Mutating a minibinder against a SUKH-4 immunity protein

Target sequence: MHAATARKGDMVGVSGPESRFRYEESALSSIRDQPARDFLSQRGLSSGNPLFTPTDARSHTASGRDFIIIGQDGADDVEVFCVDAATGEVVITSLTLDAGVGHVNASPQAFDRCLAEFRRRCPYGDRGTSREDLETISADLGRALVAIDASTFDEDPGYWHNLLHDVAIGDYAAE

Starting binder: MKVLLTKIKKRSERLWILKIYAQDDNGKIYIILVREPTEEAIEKAEENAEEIVKRYEDEIKKLGPKYVHIKNGKLTNPLS

Here is the predicted structure of the unmutated complex.
Amino acid sequence: MHAATARKGDMVGVSGPESRFRYEESALSSIRDQPARDFLSQRGLSSGNPLFTPTDARSHTASGRDFIIIGQDGADDVEVFCVDAATGEVVITSLTLDAGVGHVNASPQAFDRCLAEFRRRCPYGDRGTSREDLETISADLGRALVAIDASTFDEDPGYWHNLLHDVAIGDYAAE
Amino acid sequence: MKVLLTKIKKRSERLWILKIYAQDDNGKIYIILVREPTEEAIEKAEENAEEIVKRYEDEIKKLGPKYVHIKNGKLTNPLS
């Protein structure tokens, strides 16, 4: 079990060092990219990030592609993050709706670095921060994400595009 | 356009989000995020999710299938 369910929504300003959730090697066997398997089993992914709640790995097939589910977007159990078993790509998709598959990052390593960069910069402004300044703060985050993973904005609109919008409208500002 | 399901989450003390999954006549699915400052307001928005989607259907289709953002009754998408 996990403390991932003890929340007040997607609270900004999560304190303390990030815990790591490491995946069982046996659950990752279909992932063909060895560096991705090793990363997920040995280092794992953050369990203290507001954007990502890790879950035990399990298989999922969507749109003719084989995935390993690695977690979800907070309490939102309709959409899950997955690793493409053939390529190591991180995607977001629905377990219950045929909404397609959305690109997130080129690899789990890149996803982890992007999550860490997002958290490092929290909070994004405060109640007094102008929309113009929030847009600048959001753009700065976007440049940092692209520097980590050039594929971050390949899909338009995509996962990180929508996150930048959330930042720009003050969703992650200090209360 | 038909609402398939909704989910509510609290982002912060003054920010509640309703995620609406809607489907057009061609089977294409759209994700609409509605933001309200209170639980009461977001619950009311959830009760009115079909009306919200109907009201903004043309704009939703123009913006595309993923993550259409509505705040205070207005589209806020950064897309151009």

The target is a SUKH-4 immunity protein from a Micromonosporaceae toxin-antitoxin system. The site includes a helical stretch carrying N162, H165, D166 and I169, followed by a loop with D171, Y172 and E175. It also takes in the acidic residues D73, D76, D77 and E79, and a hydrophobic patch at V78 and L97. The 80-residue binder meets it with its strands and loops.

All structures and outcomes here are computational predictions, untested at the bench. Each round is compared with the baseline, meaning the best design so far, and every mutation is in the binder.

Round 1 is R35->N, and computed binding is about unchanged. The arginine, on the third strand, forms salt bridges with target D166 and D171 and rests against I169. Asparagine hydrogen bonds to both aspartates, which may make up for the lost charge. The starting design remains the baseline.

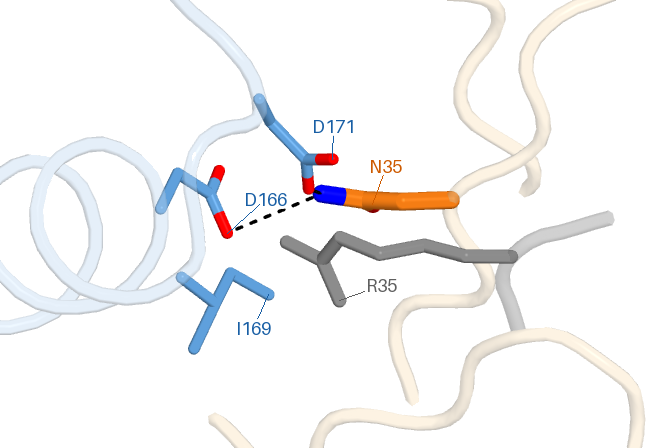
R35->N beside target D166, I169 and D171, with the old side chain in gray, the new one in orange and target residues in blue. In every panel, a dashed line is a polar contact in that particular model; the discussion ignores those that don't recur across predictions.

Round 2, P65->S + H69->K, comes out far ahead in the prediction. On the fourth strand, the histidine only lies against target H165. Lysine keeps that contact, reaches I169, hydrogen bonds to N162 and forms a salt bridge with D166. Its flexible chain and charged tip plausibly suit a helix offering both nonpolar surface and an acid. Binder S65 only grazes target P157, but binder Y67 now settles onto P157 and G158, so removing the proline may matter too. Both mutations enter the baseline.

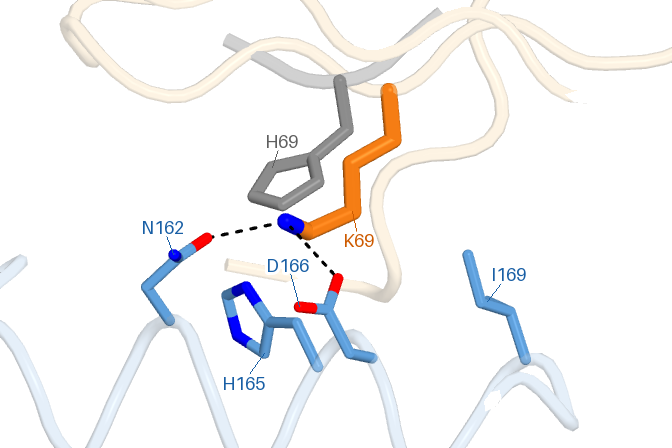
H69->K with target N162, H165, D166 and I169.

Round 3 brings S12->G + P78->V, a pair predicted to be harmful. Glycine loses the serine's hydrogen bond to target E175. In the binder's tail, proline sits against target H165 and I169, whereas valine just brushes H165. Either loss could be responsible, and neither mutation is kept.

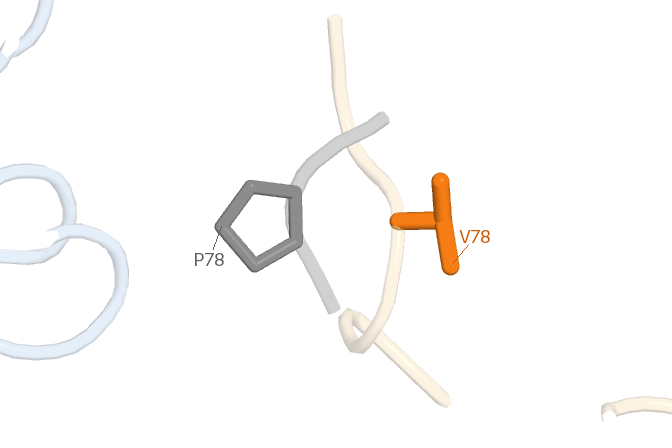
P78->V, with the old binder laid onto the new pose and no target residue near enough to draw.

In round 4, L4->I + Y67->H + K69->M underperforms badly in silico. The model cannot place this binder with confidence, so there are no new contacts to read. In the baseline, binder L4 touches target L97, and binder Y67 and K69 lie along the stretch from target P157 to I169. Methionine cannot make lysine's salt bridge, which makes it a suspect, though the blame cannot be divided. The set is dropped.

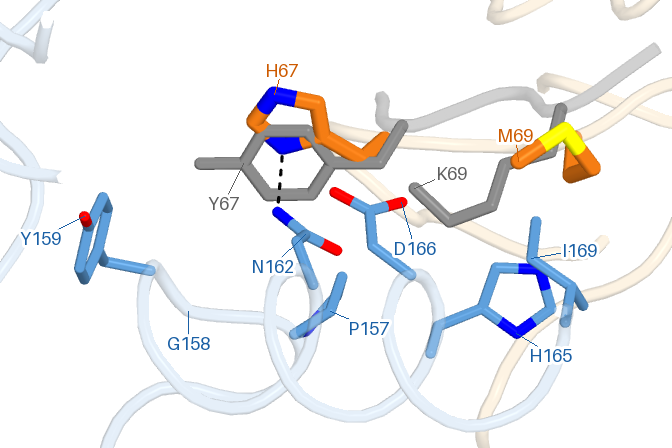
K69->M and Y67->H with target P157, G158, Y159, N162, H165, D166 and I169.

Round 5, K7->Q + L15->V + I31->Q, is predicted to be harmless but no help. Position 7 trades a salt bridge with target D77 for a hydrogen bond to D76, still touching V78. Valine meets target D171 as leucine does, and binder Q31 adds a hydrogen bond to target E79. Neutral polar groups seem acceptable beside these acids. The baseline stays.

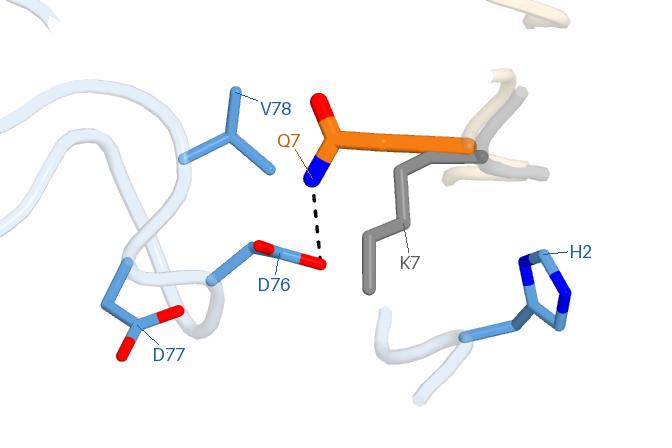
K7->Q with target H2, D76, D77 and V78.

With L33->Q + D58->E + K61->E in round 6, computed binding goes up. Glutamine puts a polar group on the third strand near target D166, though it hardly makes contact, and the helix positions 58 and 61 have no steady target contact before or after. The binder's tail rearranges: T76 and the N77 backbone hydrogen bond to target H165, and L79 meets target L164, while binder P78 loses its contacts. The mutated residues' own contacts do not explain the gain. All three are carried forward.

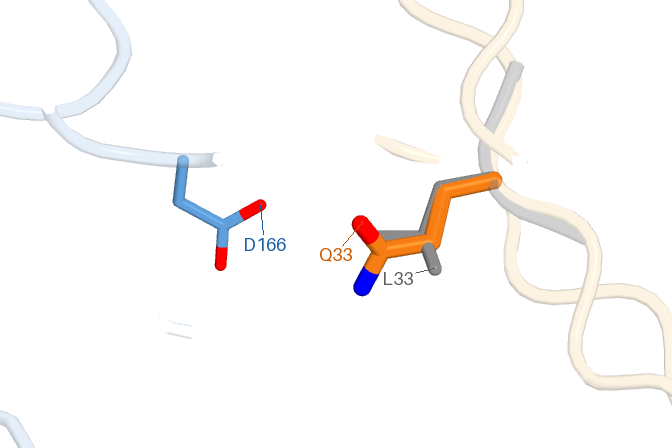
L33->Q near target D166.

Round 7, R11->D + Y67->W, is computed to be strongly unfavorable. Binder R11 forms a salt bridge with target D171 and both hydrogen bonds to and lies against Y172. Aspartate loses these and brings a like charge near D171. Tryptophan keeps the tyrosine's contacts and adds target Y159, but binder N77 and L79 lose their hold on the target helix. Repulsion or added bulk could be at fault, and both mutations are discarded.

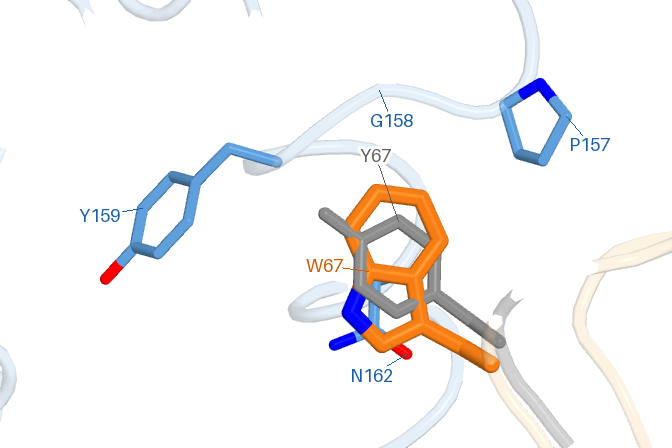
Y67->W with target P157, G158, Y159 and N162.

Round 8 tries R11->I + E13->D + Y67->I and comes out level in the prediction. Binder I11 keeps only the contact with target Y172, binder D13 loses a marginal touch on target E175, and binder I67 retains only target N162. The pose shifts, and a new salt bridge from binder K66 to target E79 may help compensate. Neither R11 nor Y67 looks indispensable in this combination, but the baseline is unchanged.

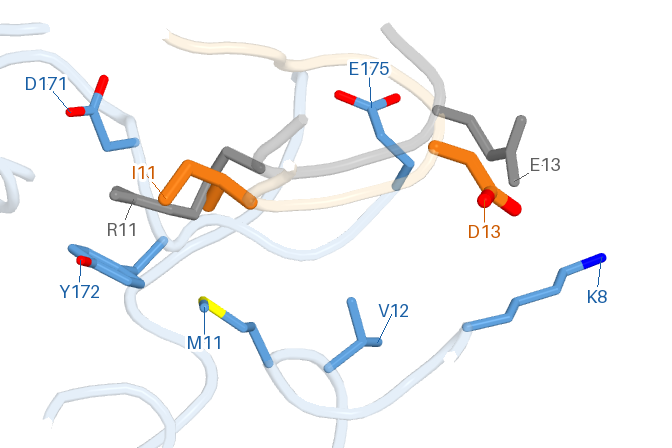
R11->I and E13->D with target K8, M11, V12, D171, Y172 and E175.

Computed binding goes down sharply in round 9, with Y21->R + N77->T. The tyrosine, on the second strand, covers target V78, E79 and L97 and hydrogen bonds to E79. Arginine makes a salt bridge with E79 but gives up V78. Threonine keeps the backbone bond to target H165 and adds bonds to R131. Since the pair loses despite these polar gains, the ring's fit on the hydrophobic patch may be what counts, though it is not tested alone. Neither is kept.

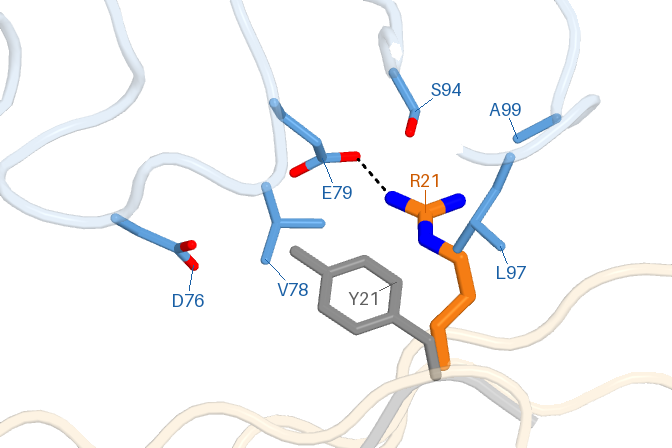
Y21->R with target D76, V78, E79, S94, L97 and A99.

Round 10, I29->V + R35->H + R55->K, makes no real difference in silico. The smaller valine keeps target A99 but loses L97 and D98. Histidine replaces the salt bridges to target D166 and D171 with a hydrogen bond to D171, while binder Q33 picks up D166, perhaps filling the gap. Position 55 makes no steady contact either way. The baseline holds.

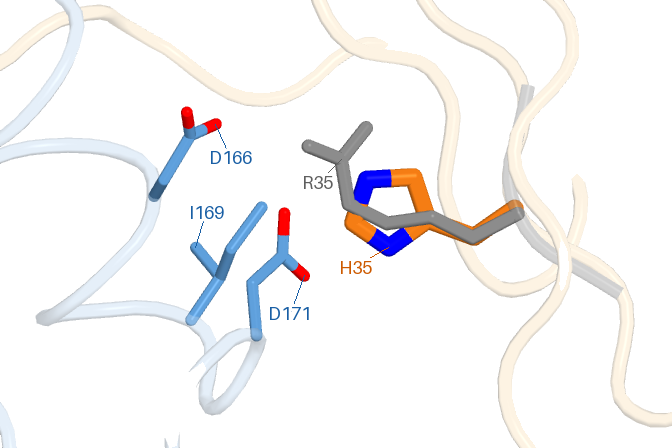
R35->H with target D166, I169 and D171.

For K7->I + I17->V + R35->I, in round 11, computed binding again stays about the same. Isoleucine at 7 touches target V78 just as lysine does, and position 17 loses a faint contact with target D171. Binder I35 simply rests on that aspartate, while binder R11 gains a salt bridge to target D166. Neighbors apparently can cover for the missing arginine. Nothing is carried forward.

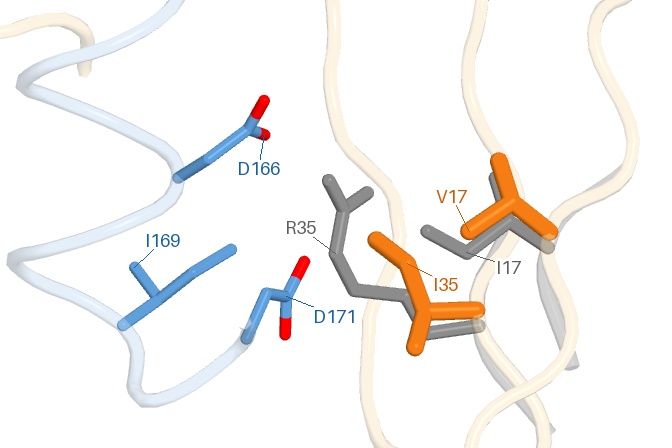
R35->I and I17->V with target D166, I169 and D171.

Round 12, R11->K + E13->A + L79->M, comes out behind in the prediction. Lysine holds target Y172 but misses the D171 salt bridge, and alanine makes a backbone hydrogen bond to target E175. The leucine nestles against target L164, H165 and A168, where methionine only skims H165. Because round 8 tolerates losing the same salt bridge, the leucine is the likelier loss, though this is an inference. The set is dropped.

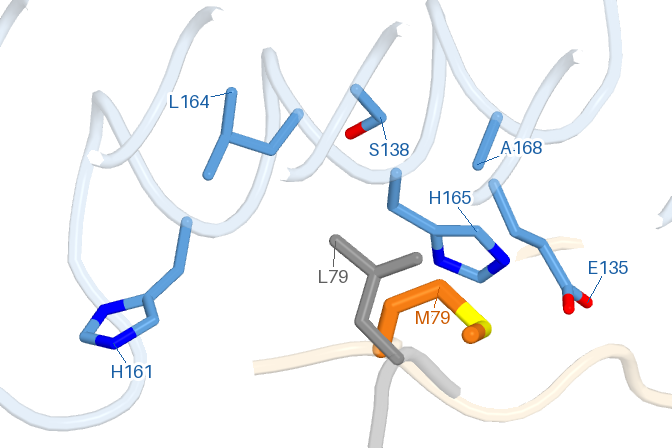
L79->M with target E135, S138, H161, L164, H165 and A168.

Round 13 returns to R35->N alone, and it is predicted to be helpful. Asparagine exchanges the salt bridges to target D166 and D171 for a hydrogen bond to D171. Binder Q33 now hydrogen bonds to both aspartates, and binder K69 lies against target D166. Neither Q33 nor K69 is present in round 1, so the shorter side chain may pay off by making room for these neighbors. N35 joins the baseline.

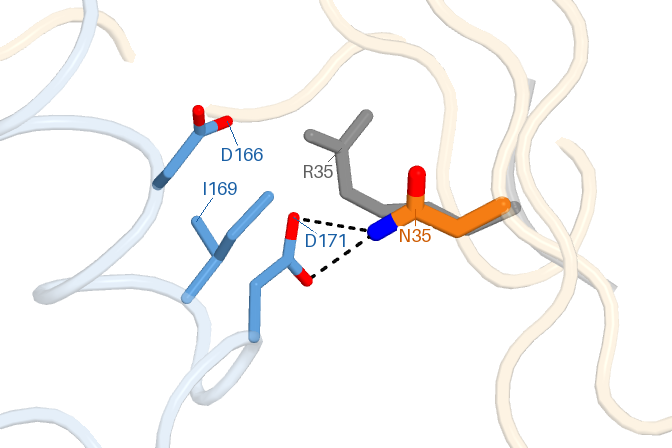
R35->N with target D166, I169 and D171.

Round 14, R11->F + I17->Y + Y67->W, is predicted to be very harmful, and no reliable binding pose emerges. Phenylalanine cannot reproduce the arginine's polar bonds to target D171 and Y172, and the other mutations add bulk near target D171 and P157. W67 now appears in two large losses, but never alone. All three are discarded.

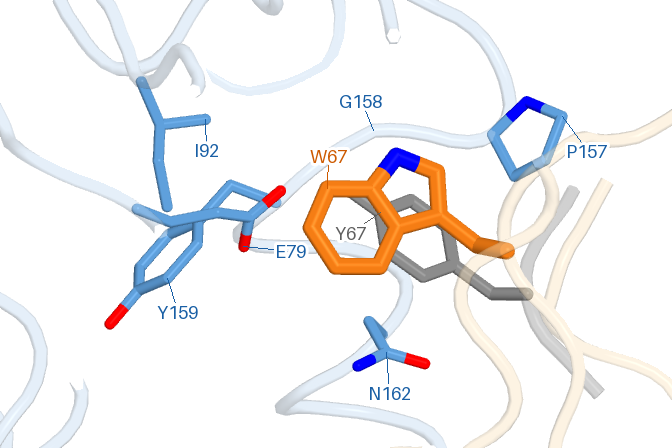
Y67->W with target E79, I92, P157, G158, Y159 and N162.

In round 15, R14->K is computed to be neutral. This loop arginine sits against target R127, and lysine leaves like charges close together while adding contact and a backbone hydrogen bond with target E175. The likely repulsion remains, and the baseline keeps R14.

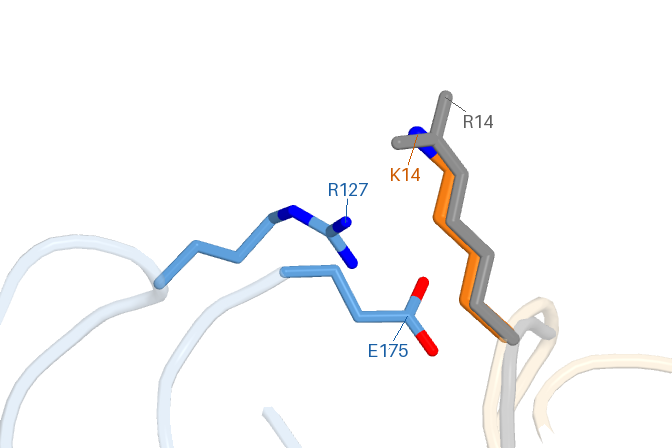
R14->K with target R127 and E175.

Round 16, L15->I + K19->D + I29->F, underperforms in silico. Position 15 still touches target D171, and phenylalanine adds target D98 to the existing A99 contact. Binder K19, however, forms salt bridges with target D73 and D76, and aspartate makes no steady contact. Reversing a charge that faces an acidic loop is the most plausible cause, though not isolated. The baseline stays.

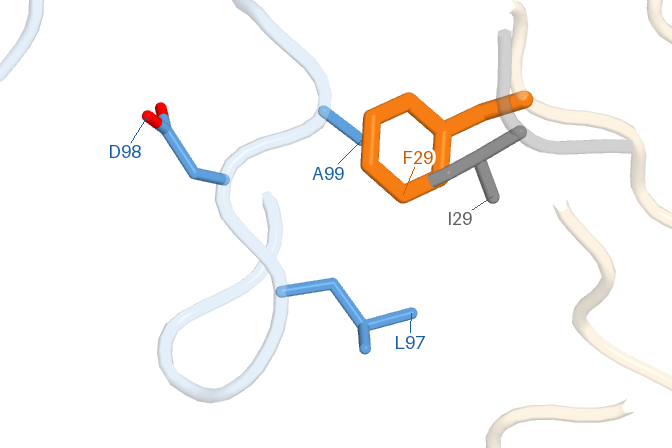
I29->F with target L97, D98 and A99.

K69->R, in round 17, comes out far behind in the prediction. Arginine keeps the salt bridge to target D166 and the contact with H165, but loses the N162 hydrogen bond and the I169 contact. Binder Q33 also loses its bonds to target D166 and D171. Charge alone is not enough, and the broad guanidinium probably fits less well than lysine's compact tip. K69 is retained.

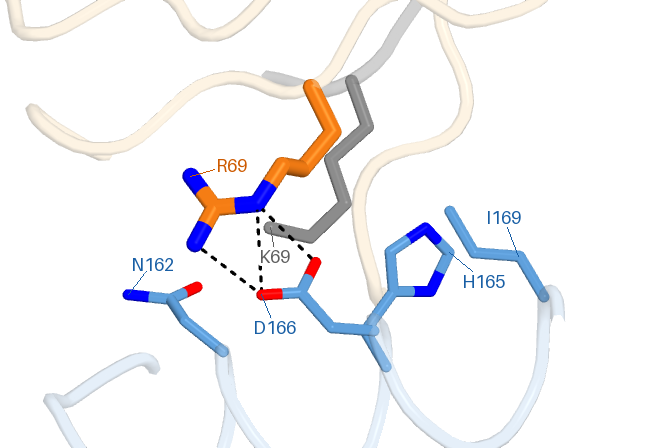
K69->R with target N162, H165, D166 and I169.

Round 18 is K71->E, and computed binding goes down steeply. This loop lysine hydrogen bonds to the backbone of target I169. Glutamate still touches I169 and gains a salt bridge with target R131, but cannot donate that hydrogen bond. It also brings negative charge toward an acidic region, which likely adds to the cost. It is not kept.

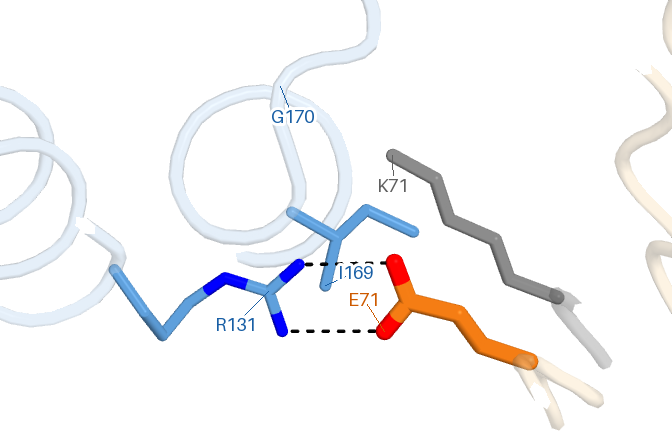
K71->E with target R131, I169 and G170.

The best design is the one from round 13, carrying L33->Q + R35->N + D58->E + K61->E + P65->S + H69->K. It far outperforms the start in silico, and its interface is predicted with confidence.

Final binder: MKVLLTKIKKRSERLWILKIYAQDDNGKIYIIQVNEPTEEAIEKAEENAEEIVKRYEEEIEKLGSKYVKIKNGKLTNPLS

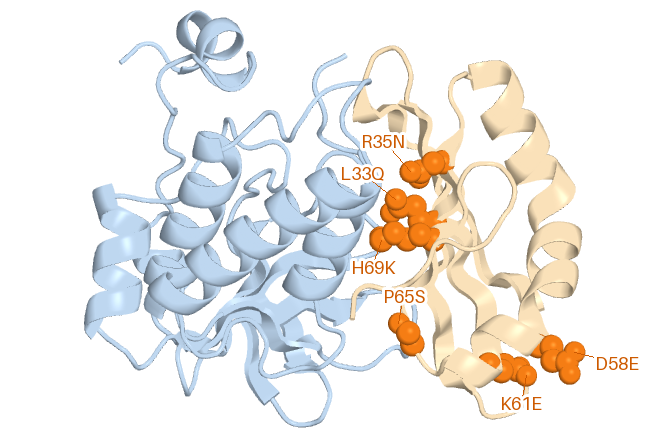
The final complex, with the target in pale blue, the binder in pale orange and side chains that differ from the start as orange spheres.

The predictions favor a binder that grips the target helix from N162 to I169. The clearest preferences are lysine at binder position 69, spanning target N162, H165, D166 and I169, and lysine at 71, bonding to the target I169 backbone. Alongside them, the neutral amides Q33 and N35 suit target D166 and D171. With less certainty, since these positions change only in combination, the predictions favor binder Y21 over target V78 and L97, a positive residue at binder 19 facing target D73 and D76, and binder L79 against target L164 and H165. Binder positions 7 and 14 tolerate the substitutions tried.

The computed results argue most directly against arginine at binder 69 and glutamate at 71, and more tentatively against acids at 11 or 19 and tryptophan at 67. On this acidic surface, a new salt bridge is predicted to be no guarantee of a gain when it costs a close fit or an existing hydrogen bond.